Student: The target is a Peptidase M23 domain-containing protein from Campylobacterales, possibly just one domain of it: MAPLEDFVVKRKFGNYIDPIYKIKIFNESVILSSNVPNAKVQNVLDGKVIYAKDTAVLEKVVIVENSYGIHTIYAHLSKIAPTIKVGEKIRKGYVIGRVEQDLTFEVTQKNYHIDPLELITVK

The starting minibinder is: SEEEEERIEREKTIAPILARLVYDKIIELREQLAKGESPALAFVNEETVNEKLEKIKSIMKKLAKATTLREVLAIKDELDELMQ

Computed backbone of the complex, before any changes:
Amino acid sequence: MAPLEDFVVKRKFGNYIDPIYKIKIFNESVILSSNVPNAKVQNVLDGKVIYAKDTAVLEKVVIVENSYGIHTIYAHLSKIAPTIKVGEKIRKGYVIGRVEQDLTFEVTQKNYHIDPLELITVK
Amino acid sequence: SEEEEERIEREKTIAPILARLVYDKIIELREQLAKGESPALAFVNEETVNEKLEKIKSIMKKLAKATTLREVLAIKDELDELMQ
């Protein structure tokens, strides 16, 4: 399951390009760009919400604790759904919020970064 | 207490995740400045971006060494301040 219904991949996992030189950049997340404005963002794995806050730097962020030491992170959200609260268990497909266009999406397992696209199907 | 132990574990899990996201965002903003783009965030200029980058690097190093609740909470407070 993908967190957006209709999207393109704007920034891939693992990109090492640094246009300023001397700094290797490893993209630990992907940026998915919705083809639909104000798109719903869906929870991709059954889990428990462990973080849901508005920040100036990252905008709105939700972190879900999943099975097998997996964590899924949704950042750059324009809205967090009002039913999303820390401690809430949410099923796959549950709407967690919205983005204006771009979603920052990250997956970790036991402190290892995983290519989020391996967790979801991109057509 | 049991509630405190749960809070410690949650903060220990969340802090490094957020720190990495903040680091990546600051690098992205610096890249935008180098290209001559005007990022939407109010704090963004070369001086403030570099200041935030040094702070987040320090935070990440401290998190790697932290072993107590007090250390984790203090570092998380620094991270929360940086994110504002």

Where do they meet?

Tutor: All the structures and binding effects here are computed, and none is measured. The binder's first helix lies across target strands and loops. Its R10, T13, I14, I17 and L18 cover the target's I50, Y51, I63, H71 and I73. Its L21, V22, K25 and M83 meet the target loop bearing V57 and L58, while its R20 and D24 face the target's acidic E28 and E106.

Student: Rate D24→H + D77→K as positive, negative or null for affinity.

Tutor: Strongly positive, most likely. D24 puts a negative charge beside the target's E28 and E106. Histidine removes it and hydrogen-bonds to target E28 and the F26 backbone, though binder R20 loses its salt bridge to E28. Position 77, in the third helix, has no steady contact either way, so I infer that H24 matters more. This candidate becomes the incumbent.

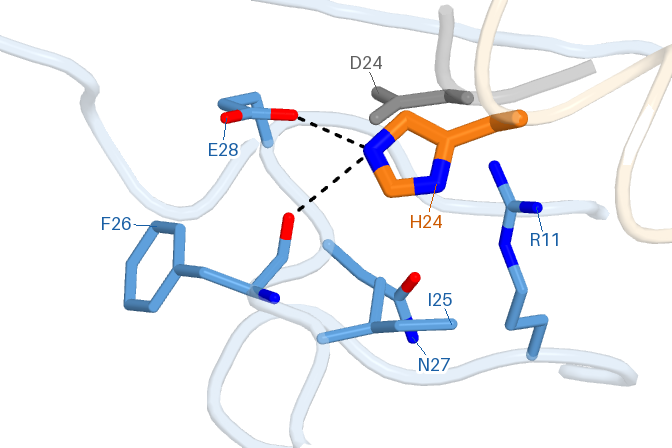
D24→H near target F26 and E28, with the old side chain gray, the new one orange and target residues blue. Only one of the repeated predictions is pictured each time, with dashes for its possible hydrogen bonds; the description keeps to bonds found in a majority of the models.

Student: Tag E31→D + L82→F as better, worse or a tie.

Tutor: Much worse, by prediction. E31, in the first helix, touches target I20, and L82, in the third, grazes target V57. Neither replacement keeps a steady contact. The binder shifts, and its L21 and V22 lose target L58 and V57 respectively, which may explain the cost.

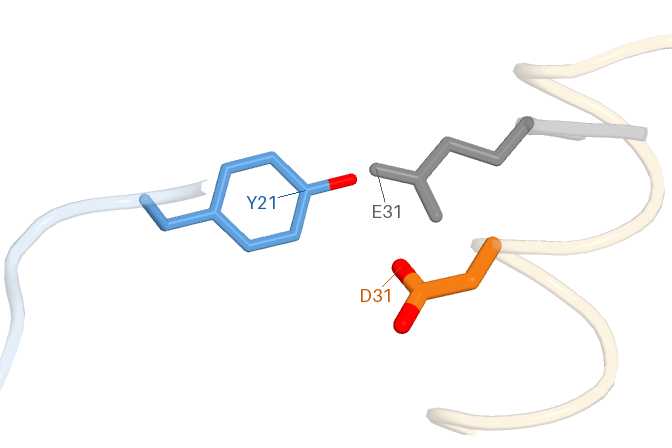
E31→D near target Y21, with the old binder laid onto the new pose.

Student: Does L21→V + E31→M + M83→F improve affinity?

Tutor: No, predicted affinity drops sharply. The shorter valine gives up target L58 and only brushes E59, V61 and A75. Phenylalanine loses M83's packing and its backbone hydrogen bonds to target A56 and V57. M31 rests against target D18 without repelling it, but the weakened hold on the loop probably counts for more.

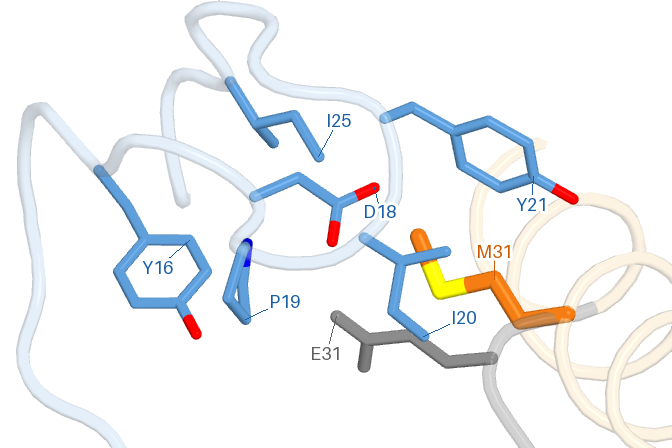
E31→M among target D18, I20 and Y21.

Student: Say what R7→L + K25→M does to the interaction.

Tutor: It loosens the modelled interaction. Position 7 has no steady target contact before or after, and methionine lies against target V57 as lysine does. Binder I14 loses target I63, but the contacts offer no clear explanation.

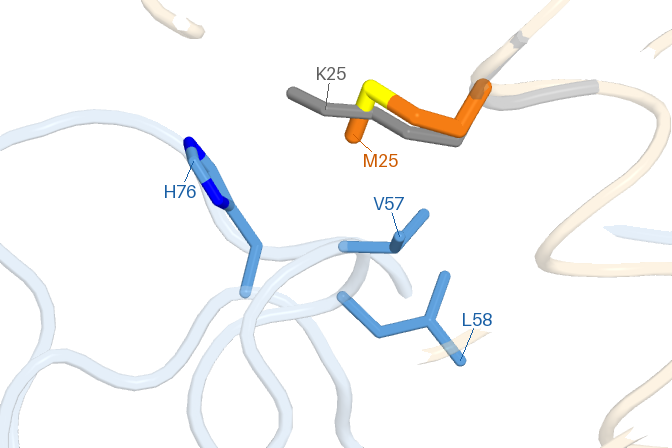
K25→M beside target V57 and L58.

Student: Is L21→H + I27→E an upgrade or a downgrade?

Tutor: A large predicted downgrade. Histidine keeps target L58, reaches I73 and hydrogen-bonds to E106. However, position 27 loses its light touch on target D18 and I25, and binder H24 loses its bond to the target's F26 backbone. Burying a polar ring among greasy residues may cost more than the new bond repays.

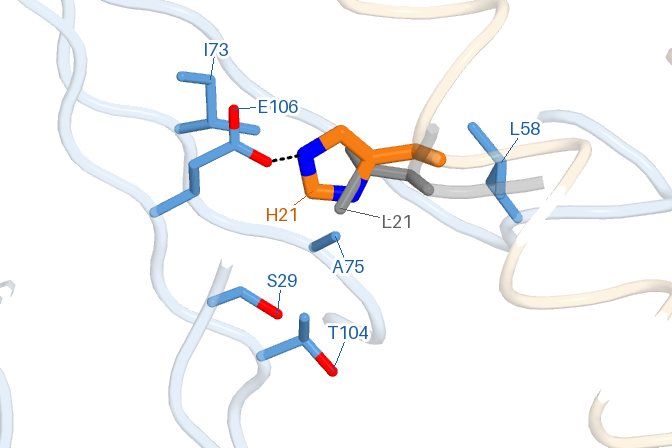
L21→H among target L58, I73 and E106.

Student: Is I17→A + T48→I a better binder than the incumbent?

Tutor: No, they are predicted to be on par. Alanine still touches target I73, and position 48, in the second helix, has no steady contact in either form. A small side chain seems sufficient at 17, but neither change is kept from this candidate.

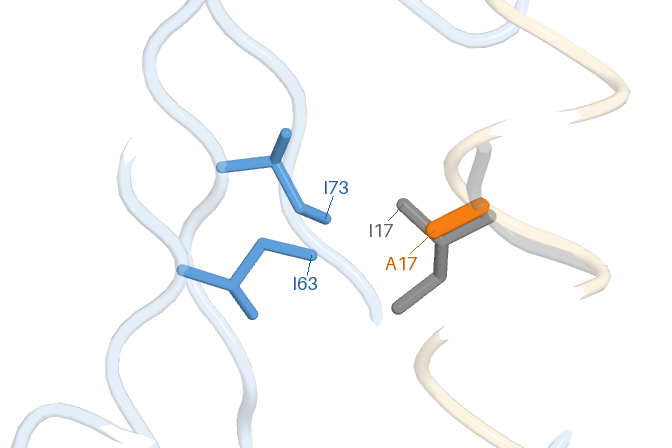
I17→A beside target I63 and I73.

Student: How would you rate T13→R + M83→R?

Tutor: Strongly negative, most likely. T13 sits against target H71, and M83 against target T55 and L58. Long, charged arginines may fit these places poorly, but the variant cannot be placed reliably on the target, so its contacts are unknown.

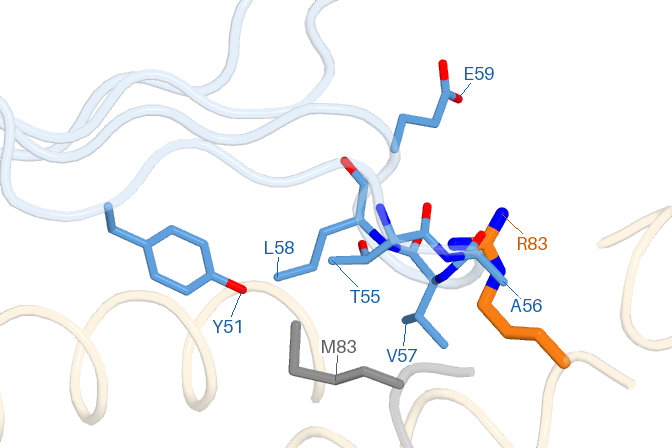
M83→R near target T55, V57 and L58, with the variant laid onto the earlier design's pose.

Student: Better, worse or a tie for R30→M + E31→R?

Tutor: Worse, as modelled. R31 turns a repulsion with target D18 into a salt bridge, and M30 keeps target Y21 while adding a hydrogen bond from its backbone. Further back along the helix, though, binder L21 loses target L58 and V22 loses V57. The local gains may come at the expense of that packing.

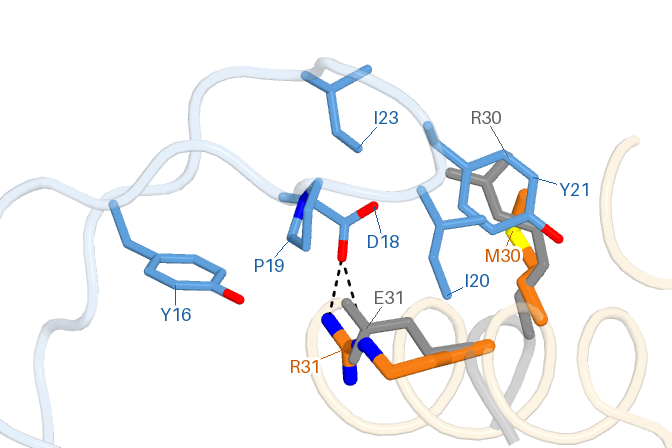
R30→M + E31→R near target D18, I20 and Y21.

Student: Does affinity improve with T13→I + F43→N?

Tutor: No, computed affinity falls steeply. Isoleucine still meets target H71, but asparagine loses the contact that F43, in a binder loop, makes with target V57. The binder moves, and its L21 and V22 come away from the target's V57 and L58 loop. Losing the aromatic ring is a plausible cause.

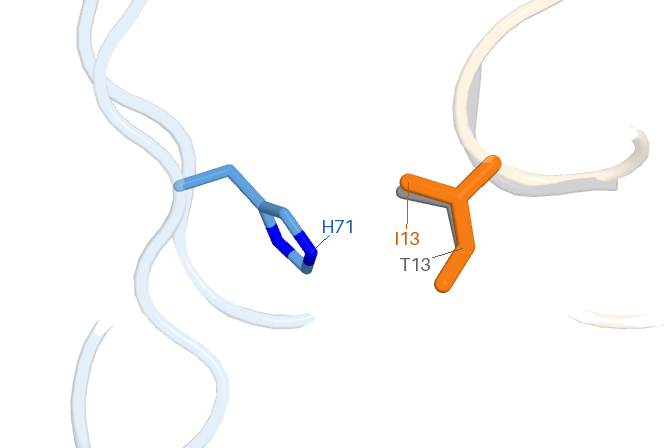
T13→I beside target H71.

Student: What does I17→L + L18→M do to the interaction?

Tutor: It loosens it greatly in the prediction. L17 keeps target I73, while M18 keeps Y51 and adds L58 and V61. Binder K76 comes near the like-charged target K53, but otherwise the contacts leave so large a loss unexplained.

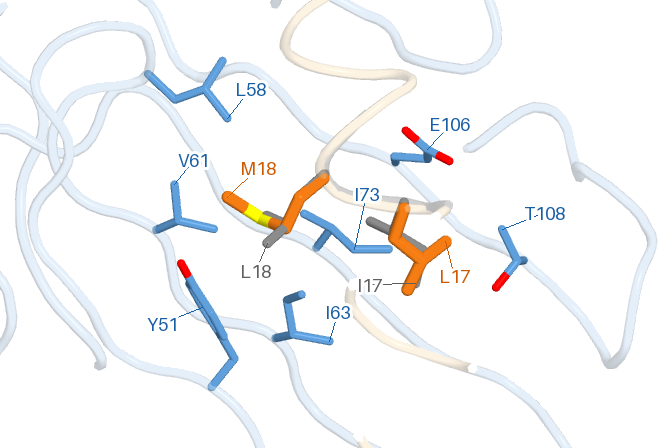
I17→L + L18→M among target Y51, L58, V61 and I73.

Student: Upgrade or downgrade for E6→Q + L18→I + L21→M?

Tutor: A large downgrade is expected. Q6 loses a faint contact with target K48. I18 adds target L58 to Y51, and M21 extends beyond L58 to I73 and A75. Binder K76 again approaches target K53, and binder K35 loses target I20. Perhaps shape matters more than reach at 18 and 21, though no change is isolated.

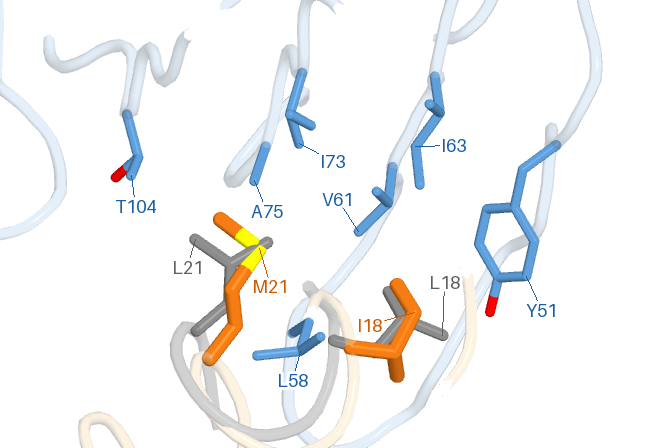
L18→I + L21→M among target Y51, L58, I73 and A75.

Student: Does R10→Q + I17→A + K35→R bind better than the incumbent?

Tutor: Yes, it is predicted to be the better binder. Glutamine keeps target I50 and removes a positive charge near target K48, which now pairs with binder E6. That may outweigh the loss of R10's salt bridge to target E65 and of M83's backbone bonds. A17 still meets target I73, and R35 only skims target I20. The earlier tie involving A17 hints that the gain lies elsewhere. All three changes carry forward.

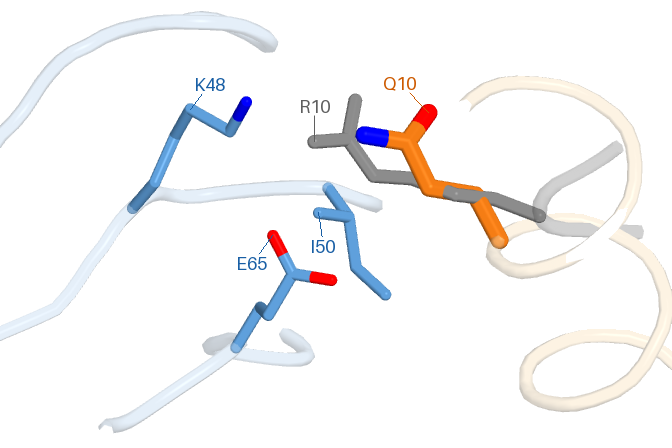
R10→Q near target K48, I50 and E65.

Student: Is E31→N + M83→P positive, negative or null?

Tutor: Positive, most likely. Neutral asparagine replaces the repulsion with target D18 by a hydrogen bond and touches target I20. Proline trades target T55 and L58 for V57, where binder V22 and L41 also settle. Either change could be responsible, and both enter the incumbent.

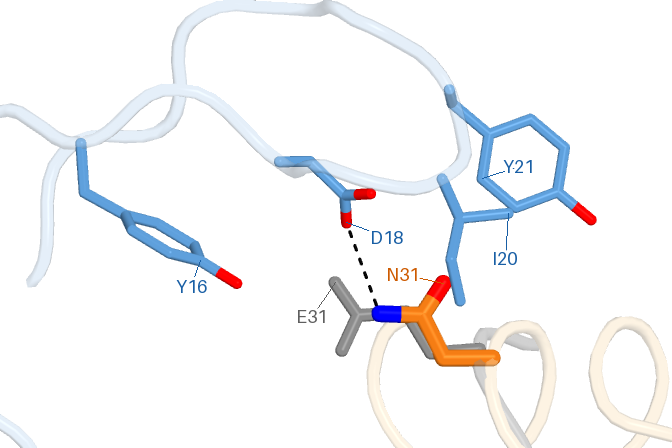
E31→N near target D18, I20 and Y21.

Student: Which tag does L21→F + A34→R get?

Tutor: Much worse, by prediction. Phenylalanine reaches past target L58 to I73, A75, T104 and E106, while arginine gives up alanine's close fit on target I20 and Y21. Binder A17, R30 and N31 all lose packing, suggesting that the added bulk props the helix away.

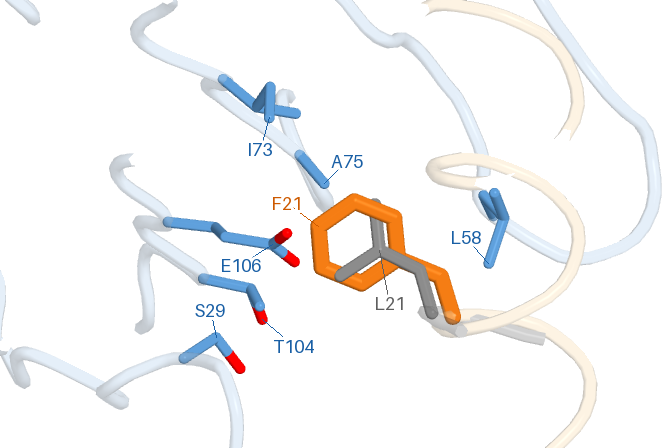
L21→F among target L58, I73, A75, T104 and E106.

Student: Does V22→S + L73→F raise affinity?

Tutor: No, predicted affinity drops. Serine keeps target V57 but loses L58, and binder P83 leaves V57. Binder position 73, in the third helix, has no steady target contact either way. A small polar group probably covers this greasy loop less well than valine.

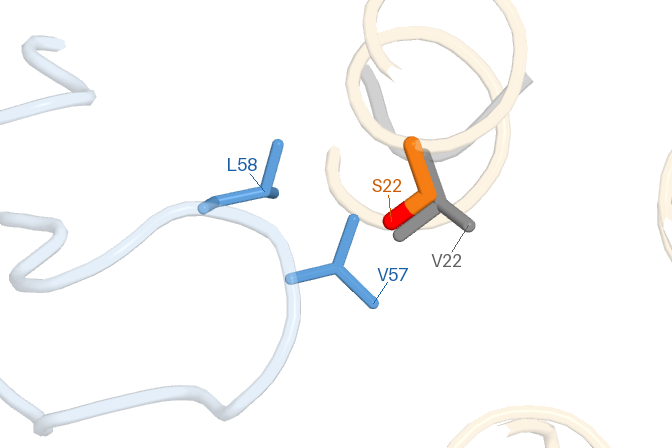
V22→S beside target V57 and L58.

Student: And what does V22→S + T48→I + K62→Q do?

Tutor: It greatly loosens the computed interaction. Serine now only grazes target V57 and L58, binder L41 loses V57, and binder Q10 loses target I50. The other changes, in the second helix, have no steady target contacts. Both serine candidates lose, which points to position 22, although their differing losses suggest the accompanying changes matter too.

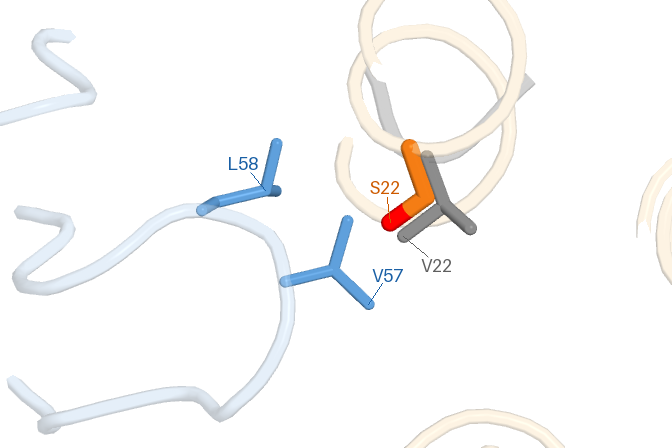
V22→S near target V57 and L58.

Student: Which design comes out best overall?

Tutor: The one carrying R10→Q + I17→A + D24→H + E31→N + K35→R + D77→K + M83→P. It is predicted to bind far better than the start, with a confidently modelled interface: SEEEEERIEQEKTIAPALARLVYHKIIELRNQLARGESPALAFVNEETVNEKLEKIKSIMKKLAKATTLREVLAIKKELDELPQ

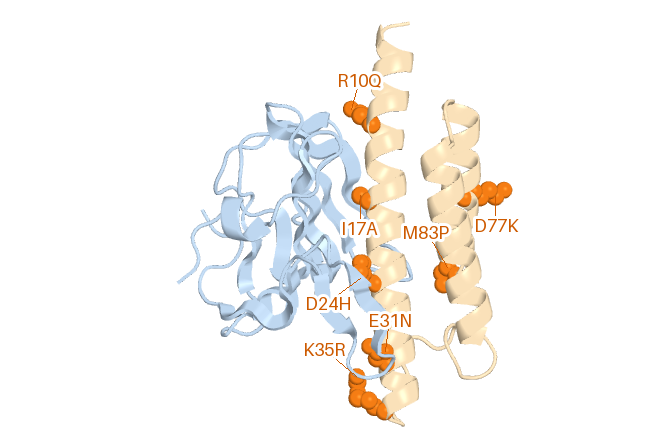
The final complex, with the target pale blue, the binder pale orange and side chains that differ from the start as orange spheres.

Student: So what does this target want from a binder?

Tutor: The predictions favor a closely fitting helix with a nonpolar face: I14 and L18 on target Y51 and its neighbors, T13 on H71, and as little as alanine at 17 on I73. They favor covering the target's V57 and L58 loop with binder L21 and V22, supported by K25, L41, F43 and P83, and keeping a small A34 against target I20 and Y21.

Around that core, they favor polar side chains that avoid repulsion: H24 by target E28 and F26, N31 by D18, and Q10 near K48. Salt bridges link binder E6, R20 and R30 to target K48, E106 and D18 respectively.

They disfavor acids at 24 and 31, serine at 22, and replacing the leucines at 18 and 21, even when the replacement touches more of the target. Every change comes with others, so these preferences for individual positions remain inferences.